The target was a bacterial KilA-N DNA-binding domain-containing protein.

Target sequence: MADIILQEKIRNKILLIREQRVMLDRDLAEFYGVETKVLNQAVKRNIERFPGDFMFQLTEDEFKNLRSQIVTSNSGGQRYRPYVFTEMGIAMLSSILRSKKAIQINIAIMRVFVMVSRIINSSQDLAEKINELENKYNKHDKNIKDIFSALHILLKNKEEEGLNKKEIGFNYEEEK

Starting binder sequence: MSEEAIEAFRLIFRIRRILAEVFGPSEEMERLIAETAVEFAAEEFDEGIEGLTREAILERFLRRLRRKRRERQ

Backbone model:
């Protein structure tokens, strides 16, 4: 029950900027119960953990568009251009905001990001998708092979657990 | 923080995104991966992984993920 209310609050704070789902520094700070300045100072002290695909500052045009929406919803205006955090950036915030509250908030945010990714691409099968990714990342990298090995194991176990518990005729553990 | 650690973190999230595209969102596995990434960052990212290769970091993450899945069933 409380999780559903928190999920809706989080969902309402997810923005689409540069074709990426992000959250504002001020909204994250509010969820964590800290001032925005405190959050941004902690990030600056650890800036090497937040490359541009984890966090970026809005441009003036992006900020003007956001301020138009804020004025419509009667929120107070912010004078500086805010930083926004992607999914990876929000997860990485756990490495610098290590309180139990911040970690639990970040877990809740990750659940909502998973939920908003409900669009299913049924035009490709799993094997084709995996092969596309392997080609993209070059096969000479050992961790790429380890990733896909783990992925195949995880997907196999997930499929067996879900189907065997719901489907008729199956009540087996894993196949190896 | 090393570039190896940042790249390992990127790979974790790319796997999760592929799972969401193939099997649909809200699956327990994608959620488990994301939650494990948060916990991994909080508990191991500084001191446990400093100086490791991205392969070693990813192996630690996957081991944590498998352990966590067994505990939740």
């Amino acid at each position: 029950m409380a999780d559903i209310i928190l999920q809706e609050k989080i969902r309402n704070k997810i923005l689409l900027i540069r074709e990426q789902r992000v959250m504002l520094d001020r909204d994250l700070a509010e969820f964590y119960g800290v001032e925005t300045k405190v959050l941004n100072q902690a990030v600056k002290r650890n800036i090497e953990r937040f490359p541009g695909d984890f966090m970026f500052q809005l441009t003036e045009d992006e900020f003007k568009n956001l301020r138009s929406q804020i004025v419509t919803s009667n929120s107070g205006g912010q004078r500086y251009r805010p930083y926004v955090f992607t999914e990876m950036g929000i997860a990485m915030l756990s490495s610098i905001l290590r309180s139990k509250k911040a970690i639990q908030i970040n877990i809740a945010i990750m659940r909502v990001f998973v939920m908003v990714s409900r669009i299913i691409n049924s035009s490709q099968d799993l094997a084709e998708k995996i092969n596309e990714l392997e080609n993209k990342y070059n096969k000479h990298d050992k961790n790429i092979k380890d990733i896909f090995s783990a992925l195949h194991i995880l997907l196999k176990n997930k499929e067996e657990e879900g189907l065997n518990k719901k489907e008729i005729g199956f009540n087996y553990e894993e196949e190896k | 923080m090393s570039e190896e650690a940042i790249e390992a973190f990127r790979l974790i999230f790319r796997i999760r995104r592929i799972l969401a595209e193939v099997f649909g969102p809200s699956e327990e596995m994608e959620r488990l991966i994301a939650e494990t990434a948060v916990e991994f960052a909080a508990e191991e990212f500084d001191e446990g992984i400093e100086g490791l290769t991205r392969e070693a970091i990813l192996e630690r993450f996957l081991r944590r993920l498998r352990r966590k899945r067994r505990e939740r069933q």

All structures and outcomes here were predicted rather than measured, and real binding may differ.

The first variant, R14P in the binder's helix 1, was a far poorer predicted binder than the starting design, which remained the incumbent. R14 had made no stable contact with the target, yet the variant could not be placed reliably. Proline probably disrupted the helix itself.

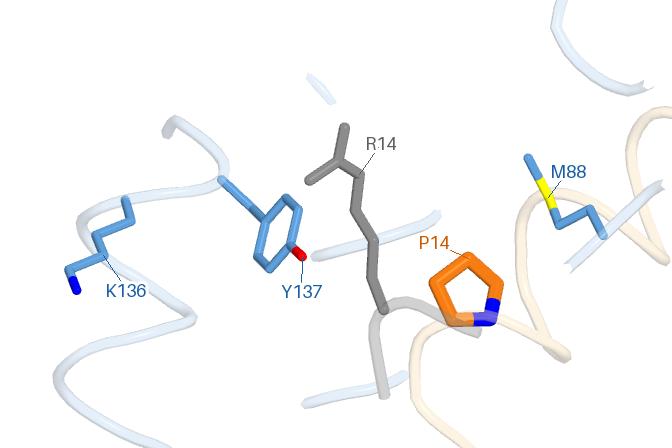
R14P near target M88, K136 and Y137, with the old side chain gray, the new one orange and target residues blue. Throughout, dashed lines are the polar contacts of just the one model drawn; the text follows the consensus of the predictions, so the two can differ.

I6T and I15Q in helix 1, with E27F in helix 2, were strongly disfavored by the calculation. Binder I6 had rested against target R49, P51 and F54, and I15 against target I147 and L151, while E27 only grazed target V114. No dependable pose emerged, perhaps because polar groups replaced hydrophobic ones.

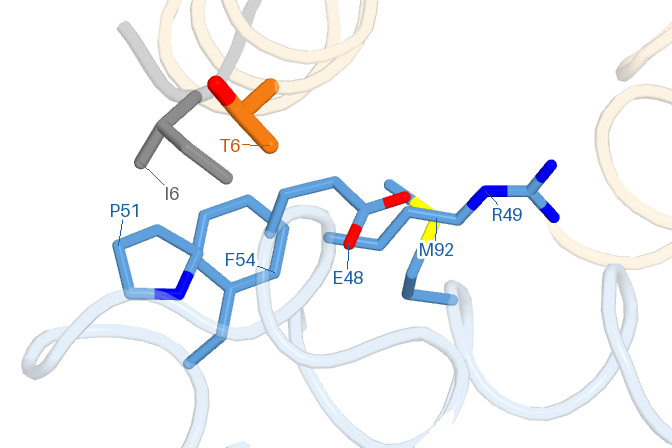
I6T beside target R49, P51 and F54.

E21A in helix 1 gave a better predicted binder and became the incumbent. The glutamate had only brushed target I120, N121 and K129, whereas alanine settled against target L126. A small nonpolar group may have suited that leucine, although binder F13, I15 and V22 lost some contact.

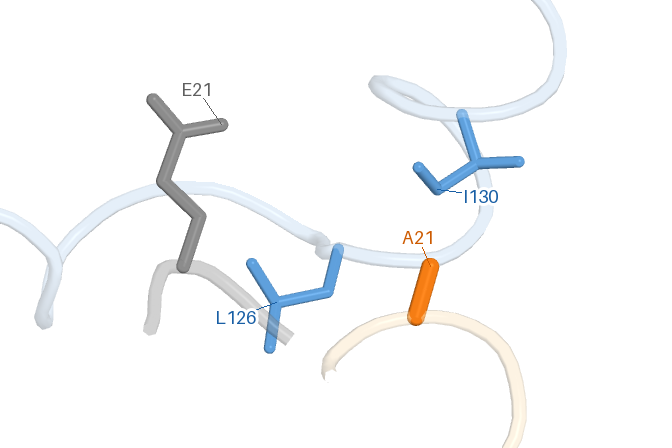
E21A near target L126 and I130, with the old binder overlaid on the new pose.

The predicted effect of A42V in helix 2 was strongly negative. Valine kept alanine's contacts with target S94 and I103 and added a backbone hydrogen bond to target R98, but the binder shifted. The site probably lacked room for a branched side chain.

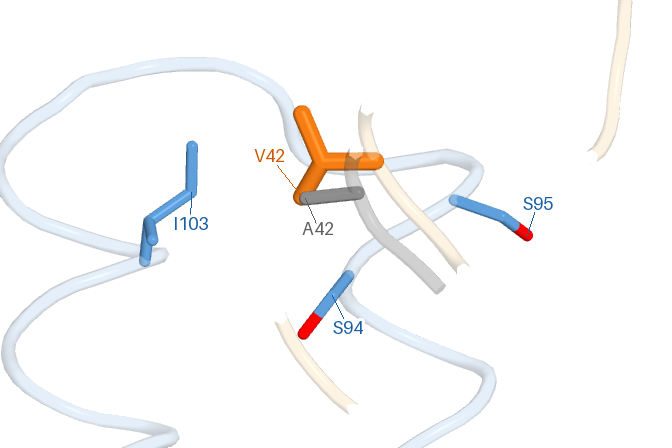
A42V beside target S94, S95 and I103.

R16Y and A21I in helix 1, with E55K in helix 3, made a much poorer predicted binder. Position 16 traded its salt bridge with target E87 for contact with target V114 and a hydrogen bond to the M110 backbone. I21 still met target L126, and K55 removed a like-charge pairing with target D146. The lost bridge may have mattered, though binder R17 took it over in the shifted pose.

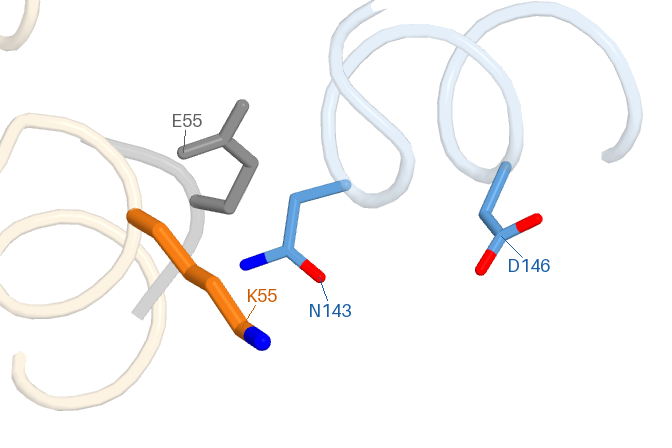
E55K near target N143 and D146.

The calculation disfavored E39F in helix 2. Glutamate had scarcely reached target I107, while phenylalanine lay against both I103 and I107. These added hydrophobic contacts did not explain the result.

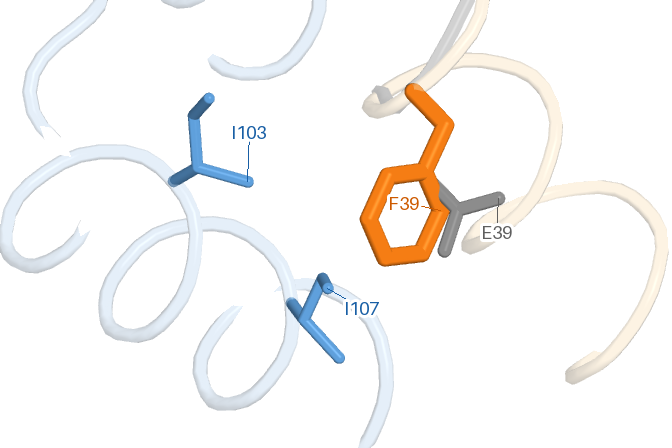
E39F beside target I103 and I107.

M1R at the N-terminus, L19I in helix 1 and L65H in helix 3 had a negative predicted effect. Position 1 let go of target R49, position 19 moved from target L155 to L151, and histidine kept leucine's contact with target L154. No single edit could be blamed.

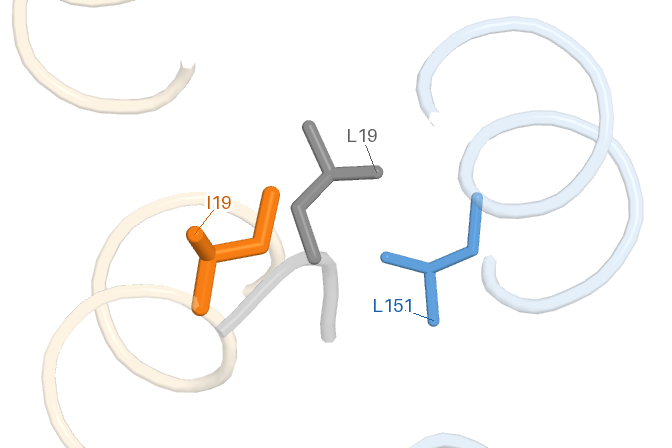
L19I near target L151, with the old binder overlaid on the new pose.

A variant with I18L and A20T in helix 1 and E55V in helix 3 was a poorer predicted binder. Position 18 loosened its hold on target I130, and binder F23 lost target L155; neither T20 nor V55 made steady contact. Weaker hydrophobic packing may have outweighed removing the charge near target D146.

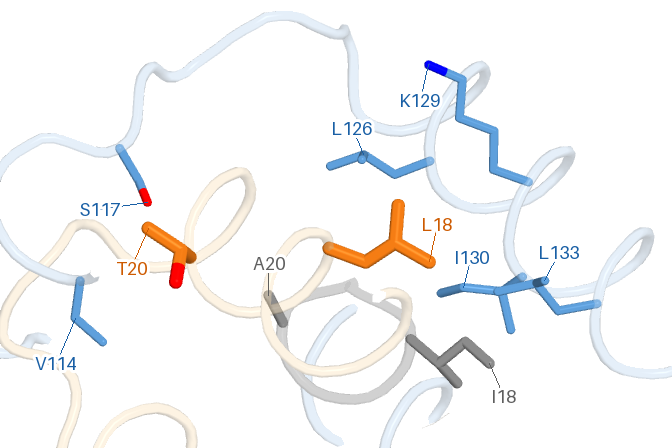
I18L and A20T near target L126, I130 and L133, with the old binder overlaid on the new pose.

M1E alone was strongly disfavored by the calculation. The terminal methionine had leaned on target R49, but glutamate found no lasting partner despite its opposite charge. Binder F45 picked up R49, apparently without making up for the methionine.

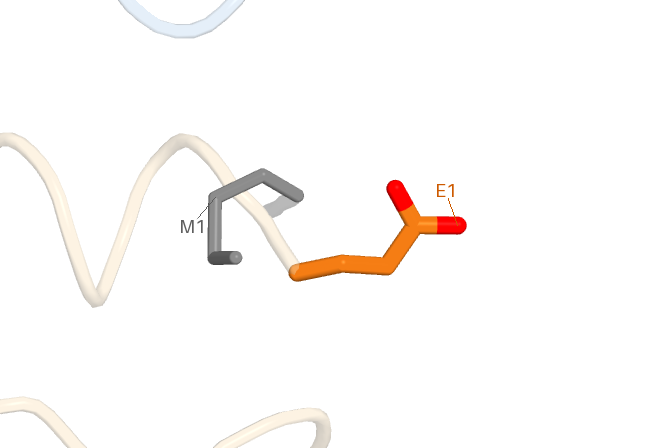
M1E, with the old binder overlaid on the new pose and no target residue close enough to draw.

For R10E and F13W in helix 1 with R69M in helix 3, the predicted effect was strongly negative. The complex could not be modelled with confidence. R10 had formed a salt bridge with target D53, F13 had nestled among target E87, M88 and A91, and R69 had touched target K158. Charge reversal and crowding were both plausible causes.

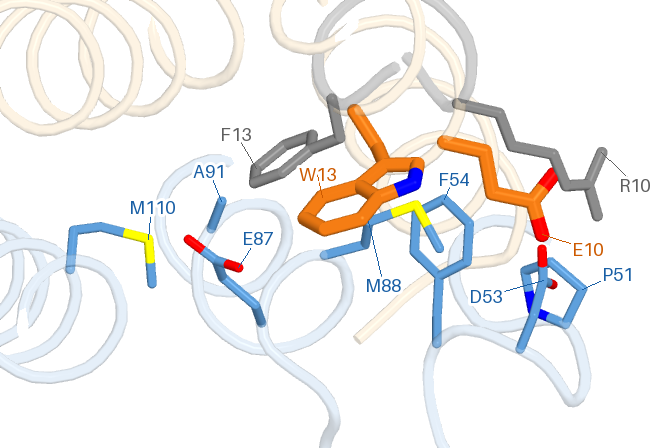
F13W and R10E near target D53, E87 and M88, with the variant overlaid on the earlier pose.

I6T in helix 1, E35I in helix 2 and F45M in the following loop yielded a far poorer predicted binder. T6 kept its neighbors, and M45 retained target M92 while reaching target S95 and R49. However, I35 gave up the salt bridge to target R111, and binder M1 lost R49. The contributions could not be separated.

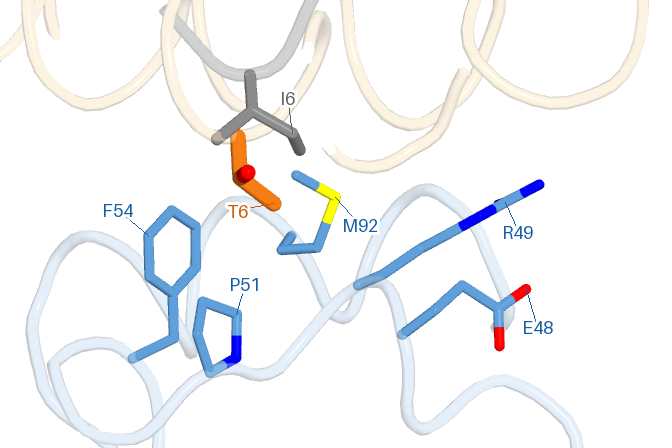
I6T among target R49, P51, F54 and M92.

The calculation strongly disfavored F13R, R14N and I18V, all in helix 1. The variant had no trustworthy pose. In the incumbent, R14 had met target Y137 and I18 target I130, while F13 covered target M88 and A91, a nonpolar patch probably ill suited to a charge.

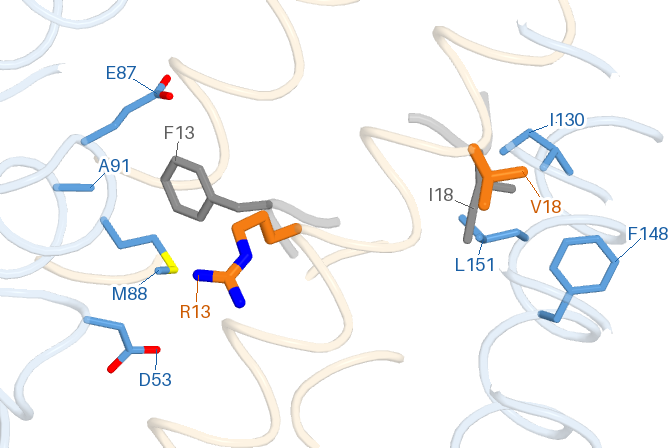
I18V and F13R near target M88, A91 and I130, with the variant overlaid on the earlier pose.

The loop edit F45S had a large negative predicted effect. Phenylalanine had rested on target M92, whereas serine held no stable contact; the binder moved, and its R10 lost target F54. Serine was probably too small and polar to cover the methionine.

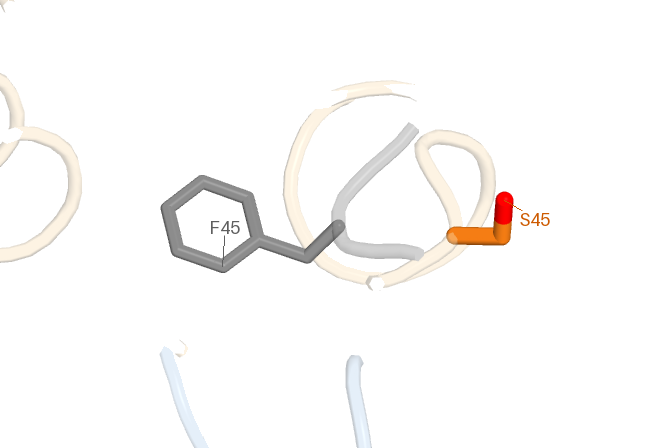
F45S, with the old binder overlaid on the new pose and no target residue close enough to draw.

I18R in helix 1, with R31Y and E35F in helix 2, was favored by the calculation, and this variant became the incumbent. Binder R31 had sat against the like-charged target R111, while tyrosine spread across target R111, V114 and M115. F35 exchanged the R111 salt bridge for broader packing on target I107, M110 and R111, and R18 lost target I130. In the shifted pose, binder E30 paired with target R118. Relief of repulsion may have helped, but no edit was isolated.

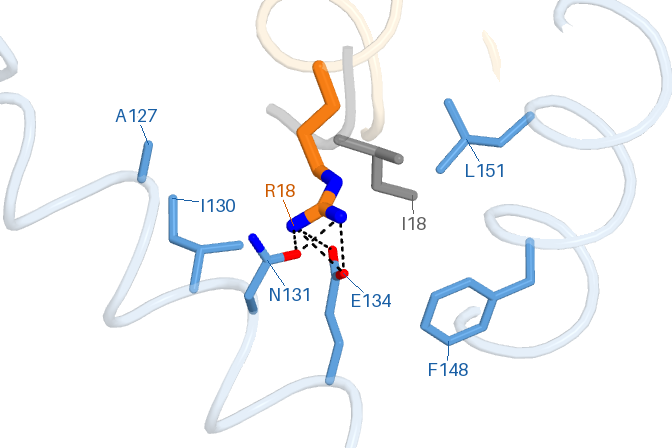
I18R near target I130, E134 and F148.

S2D near the N-terminus, F9L in helix 1 and A41V in helix 2 produced a much poorer predicted binder. Unlike serine, D2 formed a salt bridge with target R49, but it also approached the acidic target E48. L9 kept target F54 and M92 but lost A91, while V41 pressed into target A91, M92, S94 and S95, which alanine had only skimmed. The redistributed bulk may have caused the accompanying shift in pose.

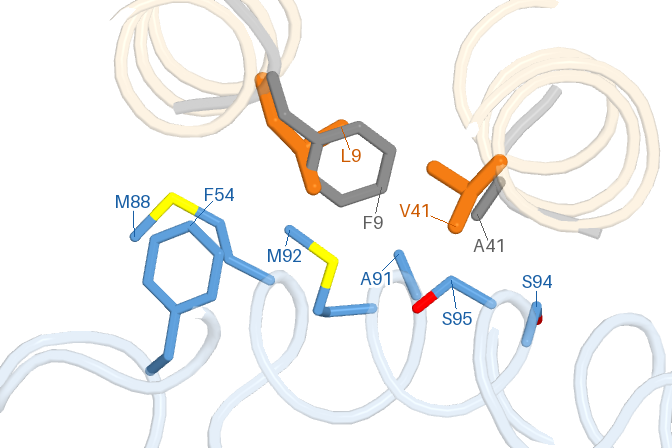
F9L and A41V near target F54, A91 and M92, with the old binder overlaid on the new pose.

When S2D and A41V came with F35E in helix 2, the predicted effect was negative. D2 found no steady partner, V41 met target M92 and S94, and E35 restored the bridge to target R111. As in the previous variant, binder M1 lost a backbone hydrogen bond to target E48, suggesting a cost from the shared edits.

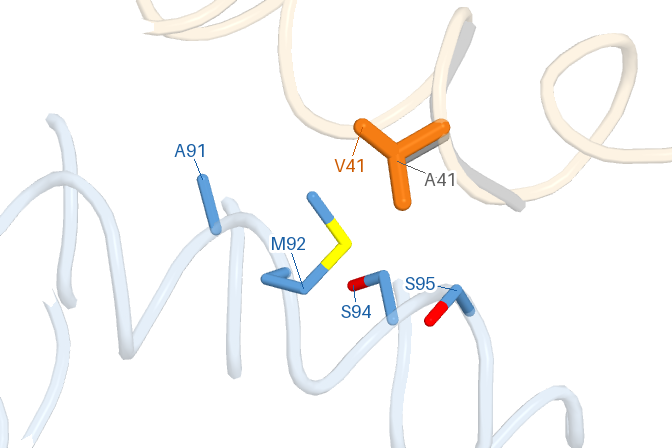
A41V beside target A91, M92, S94 and S95.

L11M in helix 1, E27W in helix 2 and the loop edit D46E were heavily disfavored by the calculation. Position 11 left target D146, position 27 swapped its salt bridge with target R118 for contact with V114, and position 46 lost its bridges to target R49 and R98. The binder shifted and its Y31 lost target V114 and M115, so the cost may have been widely spread.

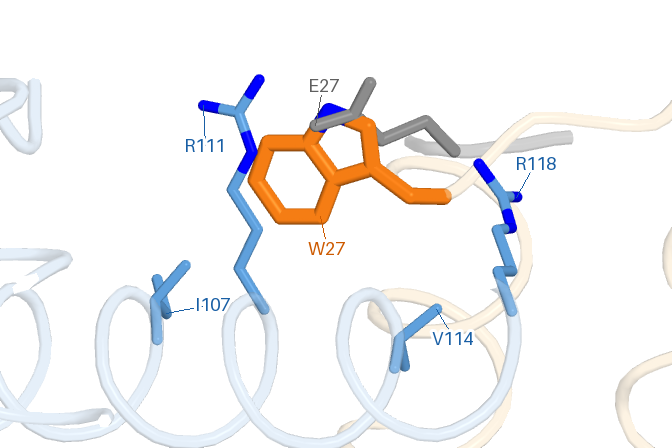
E27W near target R111, V114 and R118, with the old binder overlaid on the new pose.

P25I in the loop after helix 1, with E27I and F35E in helix 2, gave a better predicted binder, which became the incumbent. Proline had lacked a steady partner, whereas I25 reached target L155 and made a backbone hydrogen bond to target R118. I27 replaced the salt bridge to R118 with packing along target V114 and R118, and E35 regained its bridge to target R111. The pose shifted, bringing binder L65 onto target L154. Added hydrophobic cover and the restored charge pair may both have contributed.

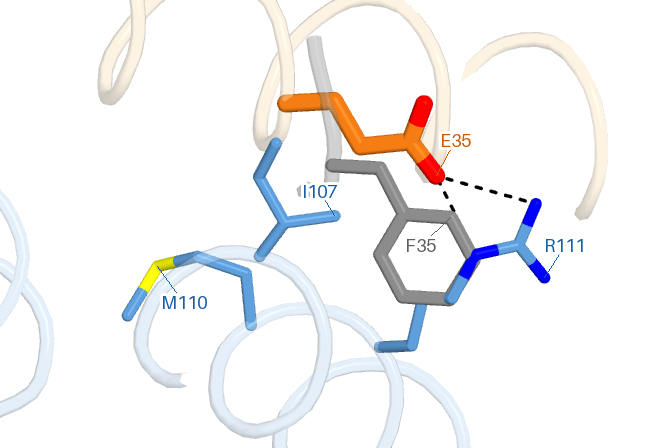
F35E beside target I107, M110 and R111.

That variant was the best overall, a far better predicted binder than the start, with a confidently modelled interface. It carried I18R, E21A, P25I, E27I and R31Y, with position 35 back at glutamate.

Final binder sequence: MSEEAIEAFRLIFRIRRRLAAVFGISIEMEYLIAETAVEFAAEEFDEGIEGLTREAILERFLRRLRRKRRERQ

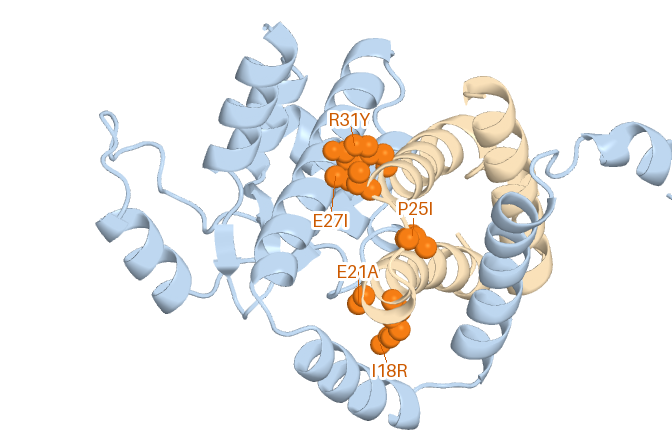
The final complex, with the target pale blue, the binder pale orange and side chains that differ from the start as orange spheres.

Against this target, the predictions favored a broad hydrophobic face bordered by complementary charges. Binder I6, F9, F13 and F45 covered the region of target F54, M88, A91 and M92, and V38 extended the cover to target I107 and M110. Binder L11, I15, L19 and the helix 3 leucines followed the target helix from I144 to L154. Binder R10, R16, E30 and E35 paired with target D53, E87, R118 and R111, respectively.

Single edits supported methionine at binder position 1, alanine at 21 and 42, and phenylalanine at 45. Arginine at 18, isoleucine at 25 and 27, and tyrosine at 31 were favored only in combinations. The predictions argued against proline within helix 1, extra bulk at 39 or 42, and a small polar residue at 45, and less directly against charge reversal at 10 or replacing the phenylalanines at 9 and 13.